Designing a nanobody against PaREP6

One leucine stands out on a helix of PaREP6, a protein from Thermoprotei: the starting nanobody both presses against its side chain and hydrogen-bonds to its backbone. Every structure here is predicted, and every verdict on binding is computed from those structures rather than measured.

Target sequence: MELLEEWRKADEEARRIRRESADWNFIEKQPELIKTALKLLVETGDLKMISKLFDIPLSELNDLRLKAKILLVLS

Starting nanobody: DVQLQASGGGSVQAGGSLRLSCVASQNISDLNIMGWYRQVPGSQRERVALIHGEIIFYAGSVEGRFTISRDNAKNSIYLQMNNLKPEDSAVYYCRAFVGGDYWGQGTQVTVSS

This is the structural model for those sequences.
Amino acid sequence: MELLEEWRKADEEARRIRRESADWNFIEKQPELIKTALKLLVETGDLKMISKLFDIPLSELNDLRLKAKILLVLS
Amino acid sequence: DVQLQASGGGSVQAGGSLRLSCVASQNISDLNIMGWYRQVPGSQRERVALIHGEIIFYAGSVEGRFTISRDNAKNSIYLQMNNLKPEDSAVYYCRAFVGGDYWGQGTQVTVSS
């Protein structure tokens, strides 16, 4: 129970950081498919899943993530 | 080990409406991505709608006519399909990404002109 709660808090913190770092002006200007993919990437932090769900090549989605300033790693 | 059960398909005249339902075998939440895909024989499955919390995606071909919604208490998502067209005829599949990638078996929608 304590480990599950710690994981949940870390997941929530990572999401908060992605939401705060993201360039929302850039995201909102994207075509609807890309805009939605980036919004979901902010919420989930899961590049491979979003790439699969939206059929966007992983390298292309990562380039968009970088332009959108979405932080996926907290090391 | 998530099982998805889609229902609500059927035959309808062009301009009609249908509501699809998809029930998951375990709890879903706003953190899980779920949605609807459709497939015409001989083609790849196409993305129709996705939902995650308040974030919703629609394919351009269905925007304004279809509405996806979620009821977490019933572990269900829905697709309200209005102003149906013959080109909407397909097998509709629900999909959930809940720690894994899961598909329902599909429900047939047939729209006659």
């Amino acid at each position: 129970m304590e480990l599950l709660e710690e994981w949940r808090k870390a997941d929530e913190e990572a999401r908060r950081i992605r939401r705060e770092s993201a360039d929302w002006n850039f995201i909102e200007k994207q075509p609807e498919l890309i805009k939605t993919a980036l919004k979901l990437l902010v919420e989930t932090g899961d590049l491979k899943m979003i790439s699969k769900l939206f059929d966007i090549p992983l390298s292309e989605l990562n380039d968009l993530r970088l332009k959108a300033k979405i932080l996926l790693v907290l090391s | 080990d998530v099982q998805l059960q889609a229902s609500g398909g059927g035959s309808v005249q062009a301009g009609g409406s249908l509501r699809l339902s998809c029930v998951a075998s375990q709890n879903i939440s706003d953190l899980n991505i779920m949605g609807w895909y459709r497939q015409v024989p001989g083609s790849q499955r196409e993305r129709v709608a996705l939902i995650h919390g308040e974030i919703i995606f629609y394919a351009g071909s269905v925007e304004g006519r279809f509405t996806i919604s979620r009821d977490n208490a019933k572990n269900s998502i829905y697709l309200q399909m209005n102003n149906l067209k013959p080109e909407d005829s397909a097998v509709y599949y629900c999909r959930a990404f809940v720690g894994g990638d899961y598909w329902g078996q599909g429900t047939q929608v047939t729209v006659s002109s």

Numbering runs sequentially along each chain, not by an antibody scheme. The leucine is target Leu53, and its backbone partners are the binder's framework residues Tyr37 and Arg47. Each mutant is made from, and compared with, the best design so far, called the incumbent.

Problem. Does I33L, in CDR1, confer improved recognition of the target?

Solution. No, predicted recognition worsens. Binder Ile33 touches target Thr44, Met49 and Leu53. Leucine trades the first two for target Leu40, and binder Tyr37 loses its hydrogen bond, though binder His52 picks up Thr44. A side chain that branches near its backbone may fit better here.

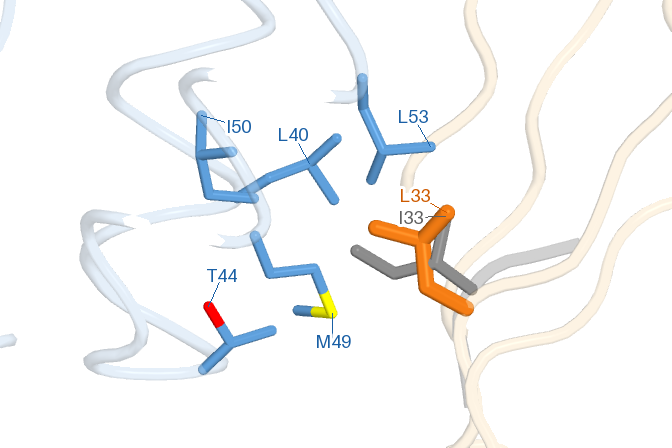
I33L beside target Leu40, Thr44, Met49 and Leu53, with the old side chain gray, the new one orange and target residues blue. Here and below, any dashes link polar atoms that lie close in one sampled model; a bond that most other predictions lack is treated as absent in the text.

Problem. Does H52V, in CDR2, help or hurt?

Solution. It hurts predicted binding badly. Binder His52 lies against target Leu40 and Glu43, whereas the valine mutant cannot be placed reliably. Valine is probably too short and nonpolar for a position facing a glutamate.

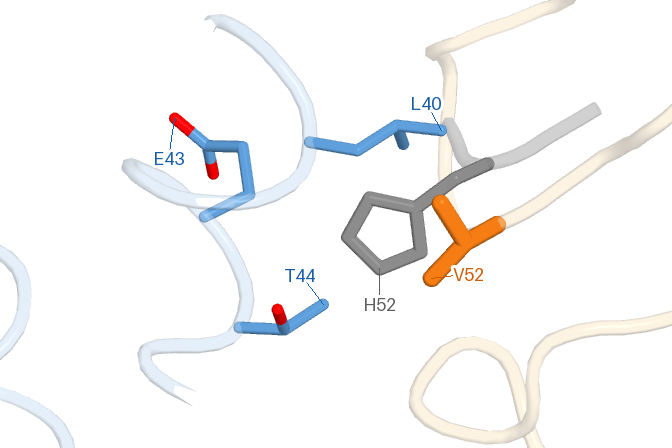
H52V with target Leu40, Glu43 and Thr44.

Problem. Explain what I55D, in CDR2, does to binding.

Solution. It severely impairs modelled binding. Binder Ile55 rests on target Lys39, Leu40 and Glu43, and with aspartate no convincing complex emerges. The likely costs are lost hydrophobic surface and a negative charge near Glu43.

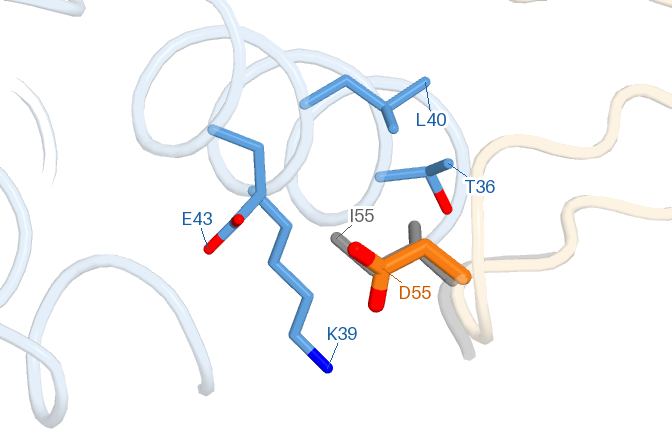
I55D with target Thr36, Lys39, Leu40 and Glu43.

Problem. Statement: L50Y with I56V, both in CDR2, would impair recognition of the target. True?

Solution. Not true; predicted recognition stays about steady. Like Leu50, binder Tyr50 contacts target Phe54, and it adds packing and a backbone hydrogen bond with target Leu53. Binder Phe57 loses touch with Phe54, perhaps offsetting the gain. Binder residue 56 only grazes target Thr36 either way. Neither mutation is kept.

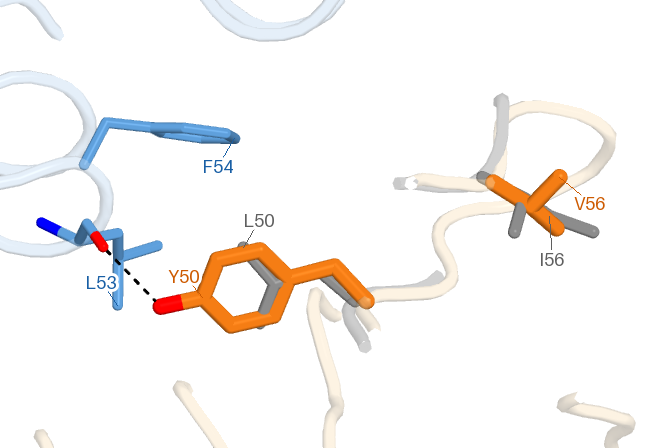
L50Y and I56V with target Leu53 and Phe54.

Problem. Would you expect I55L with I56E to destabilise the complex?

Solution. Yes, it is predicted to be greatly destabilised. The mutant has no dependable placement, so its contacts cannot explain why. One mutation reshapes the side chain lying on target Lys39, Leu40 and Glu43, and the other adds charge near target Thr36. This mutant alone cannot separate their effects.

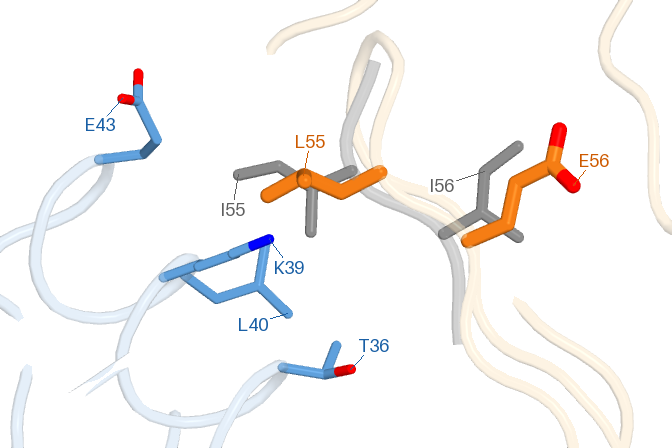
I55L and I56E with target Thr36, Lys39, Leu40 and Glu43.

Problem. Does I55L alone bring about stronger binding than the incumbent's?

Solution. No, predicted binding weakens. Binder Leu55 keeps target Lys39 and Leu40 but loses Glu43, suggesting that shape matters as well as hydrophobicity. The double mutant fares worse still, so I56E appears to add damage, at least alongside this leucine.

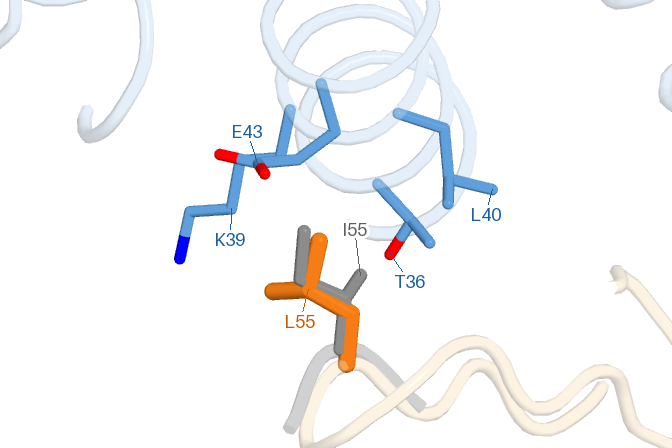
I55L with target Thr36, Lys39, Leu40 and Glu43.

Problem. Does R95N, in CDR3, confer improved recognition?

Solution. No, computed recognition worsens. Binder Arg95 sits near the like charge of target Lys52, but also leans on target Leu53. Asparagine removes that charge pairing yet scarcely reaches Leu53, and binder Tyr37 loses its hydrogen bond. Arginine's reach seems to outweigh any repulsion.

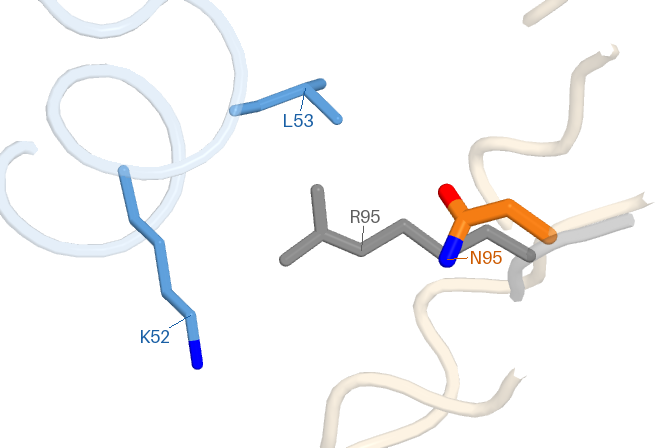
R95N with target Lys52 and Leu53.

Problem. Does H52R help or hurt?

Solution. It helps predicted binding. Binder Arg52 keeps histidine's contacts with target Leu40 and Glu43, adds Thr44, and forms a salt bridge with Glu43. A long, positive side chain apparently suits this acidic spot, despite target Arg15 nearby. H52R is carried forward in the new incumbent.

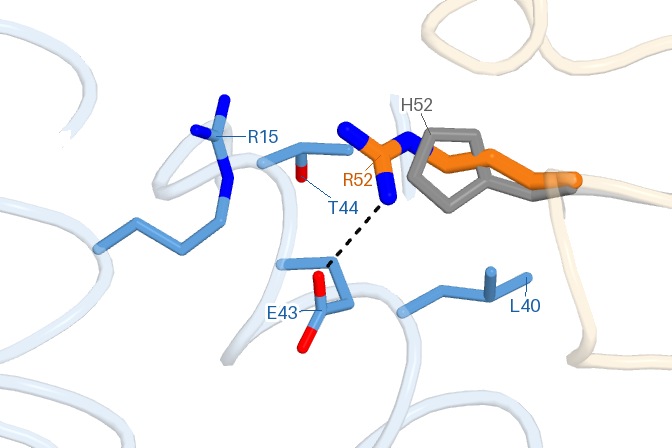
H52R with target Arg15, Leu40, Glu43 and Thr44.

Problem. Explain what I33L in CDR1, together with F57W in CDR2, does to binding.

Solution. The pair sharply impairs predicted binding. In this incumbent, binder Ile33 touches target Leu40, Met49 and Leu53, and leucine again loses Met49. At binder position 57, tryptophan keeps target Leu33 and Thr36 but exchanges Phe54 for Glu32. Both mutations give up a hydrophobic partner, and F57W is not tested alone, so its share is uncertain.

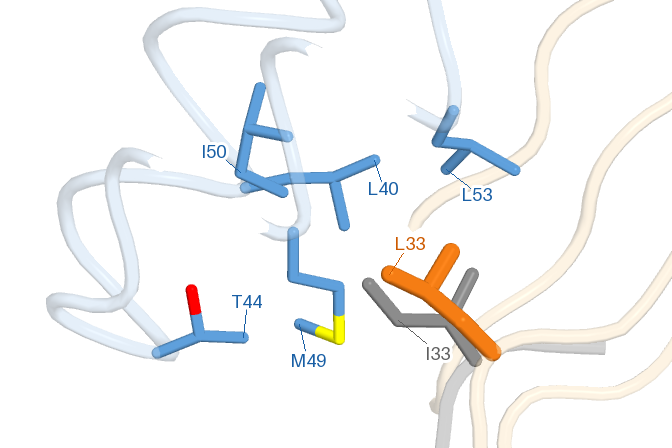
I33L with target Leu40, Thr44, Met49 and Leu53.

Problem. Statement: R95V would impair recognition of the target. True?

Solution. True, recognition is predicted to suffer. Binder Arg95 lies against target Leu53, while valine makes no lasting contact with the target. Like asparagine, it is probably too short.

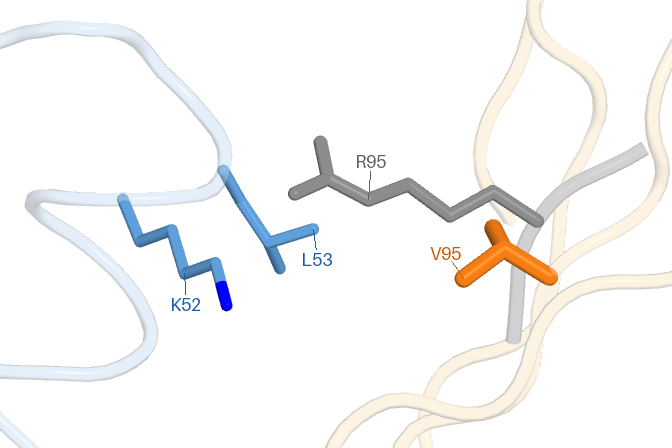
R95V with target Lys52 and Leu53.

Problem. Would you expect R95W to destabilise the complex?

Solution. Yes, the modelled complex is less stable. Tryptophan preserves arginine's contact with target Leu53, but binder Phe97 loses its own. Backbone hydrogen bonds also disappear, from binder Tyr37 to target Leu53 and from binder Arg47 to target Phe54. A rigid ring may disturb neighbours that a flexible arginine accommodates.

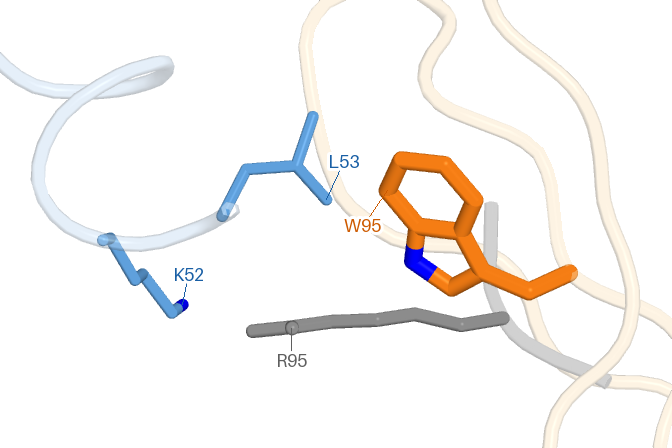
R95W with target Lys52 and Leu53.

Problem. Does L31V, in CDR1, bring about stronger binding than the incumbent's?

Solution. No; predicted binding roughly matches it. Binder Leu31 only brushes target Arg15, and valine has no persistent contact, so there seems little to lose. The incumbent retains leucine.

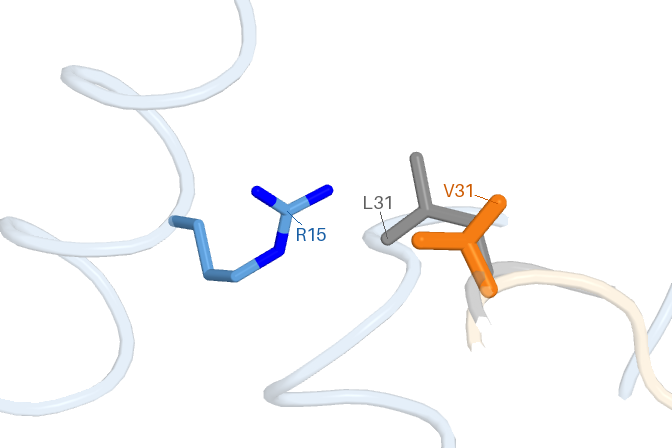
L31V with target Arg15.

Problem. Does F97Q, in CDR3, confer improved recognition?

Solution. No, predicted recognition worsens. Binder Phe97 covers target Met49 and Leu53. Glutamine finds no stable partner, and the nanobody shifts on the target. A polar amide is presumably a poor substitute for a ring on this hydrophobic patch.

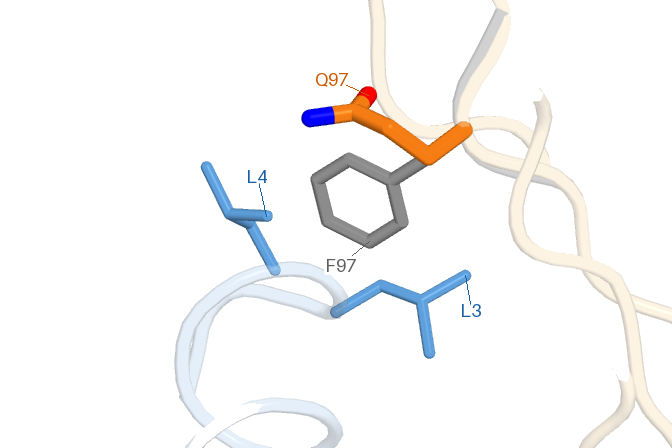
F97Q with target Leu3 and Leu4, the old binder overlaid on the new pose.

Problem. Does I33V help or hurt?

Solution. It helps computed binding. Binder Val33 keeps target Met49 and Leu53 while releasing Leu40. Losing a contact does not itself explain a gain, but valine shares isoleucine's branching near the backbone, which leucine lacks, and may fit more easily. I33V joins H52R in the incumbent.

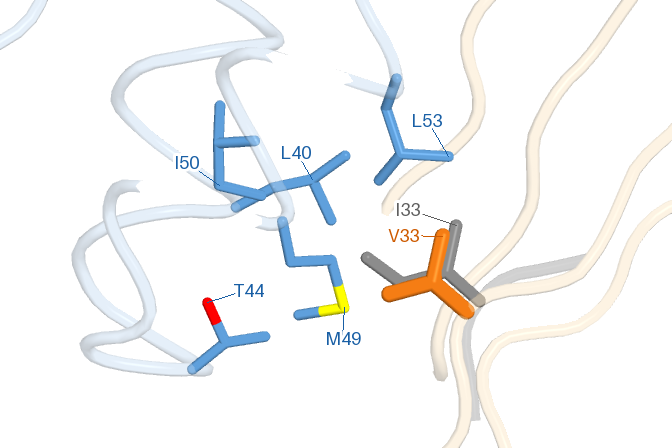
I33V with target Leu40, Thr44, Met49 and Leu53.

Problem. Explain what L31G in CDR1, together with V98I in CDR3, does to binding.

Solution. The pair enhances predicted binding. Glycine drops binder Leu31's faint contact with target Arg15, and binder residue 98 has no regular target partner before or after. The contacts do not explain the gain, and neither mutation can be credited alone. Both enter the incumbent.

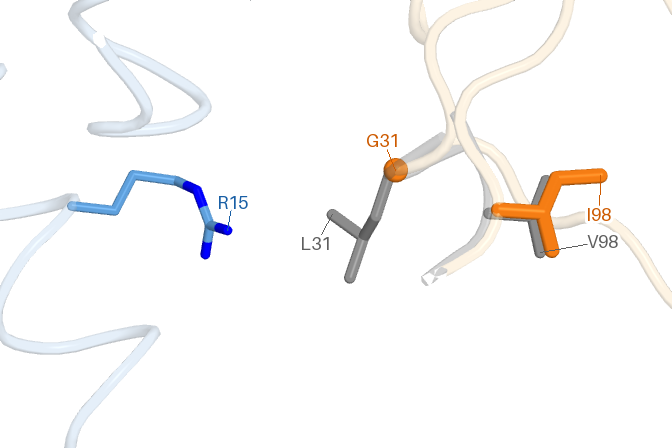
L31G and V98I with target Arg15.

Problem. Statement: L50Q would impair recognition of the target. True?

Solution. True, predicted recognition is greatly impaired. Binder Leu50 now sits against target Leu53 and Phe54, whereas glutamine merely skims Leu40 and Phe54. Despite some new contacts elsewhere, binder Val33 leaves target Met49, and binder Tyr37 and Arg47 each lose a hydrogen bond to the target backbone. Since tyrosine is tolerated alongside I56V, the need is probably for ample nonpolar surface.

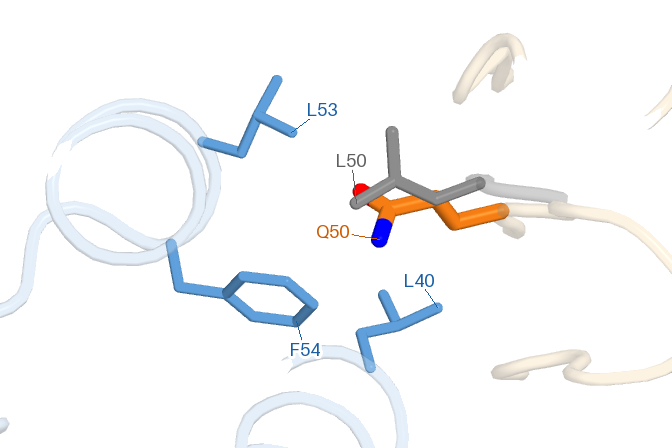
L50Q with target Leu40, Leu53 and Phe54.

Problem. Would you expect F97L to destabilise the complex?

Solution. Yes, a large loss of stability is predicted. Binder Phe97 now spans target Met49, Lys52 and Leu53, and leucine misses Lys52. Binder Val33 also loses target Met49, and binder Leu50 loses target Leu53. With glutamine unfavourable too, the broad ring seems to matter beyond hydrophobicity alone.

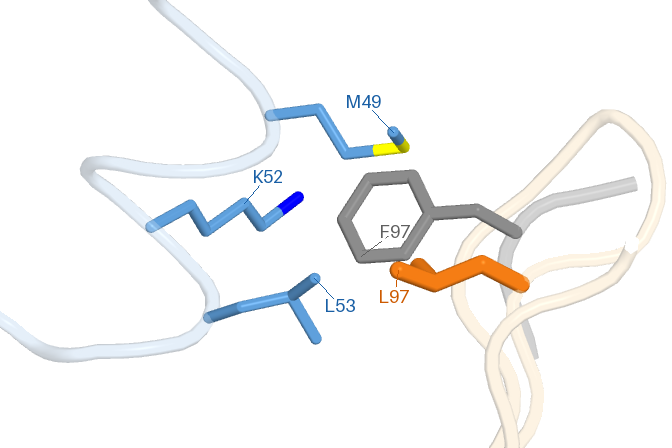
F97L with target Met49, Lys52 and Leu53.

The best design carries L31G, I33V, H52R and V98I. Its interface is confidently modelled, and it is predicted to bind far better than the starting nanobody.

Final sequence: DVQLQASGGGSVQAGGSLRLSCVASQNISDGNVMGWYRQVPGSQRERVALIRGEIIFYAGSVEGRFTISRDNAKNSIYLQMNNLKPEDSAVYYCRAFIGGDYWGQGTQVTVSS

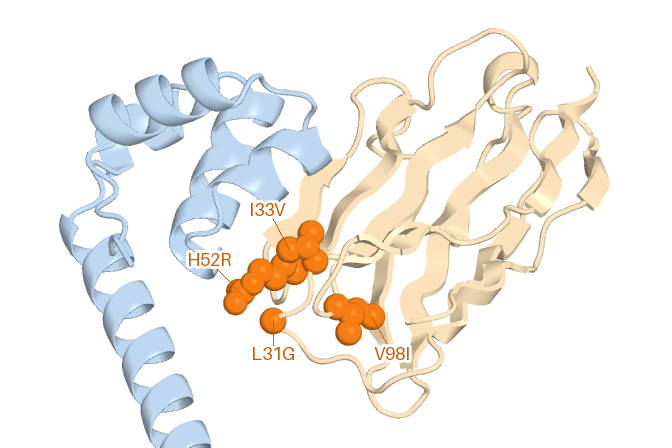
The final complex, with the target pale blue, the binder pale orange and side chains that differ from the start as orange spheres.

The predictions favour a binder that covers target Met49, Leu53 and Phe54 with well-fitted nonpolar side chains: a small, branched valine at binder position 33, leucine or possibly tyrosine at 50, and phenylalanine at 97, with Phe57 retained alongside. Around target Leu40 and Glu43, they favour isoleucine at binder position 55 and a salt-bridging arginine at 52. Long, flexible arginine is also preferred at binder position 95, where it finally hydrogen-bonds to the backbone of target Lys52. Binder Gly31 and Ile98 are favoured as a pair, for unclear reasons.

Binder Tyr37 and Arg47 hold the target backbone, while binder Arg47 and Asp101 form salt bridges with target Asp55 and Lys52 respectively, though none of these binder residues is tested by mutation. In the binder, the predictions argue against glutamine at 50 or 97, aspartate at 55, valine at 52, short or bulky replacements at 95, and seemingly conservative leucines at 33, 55 and 97.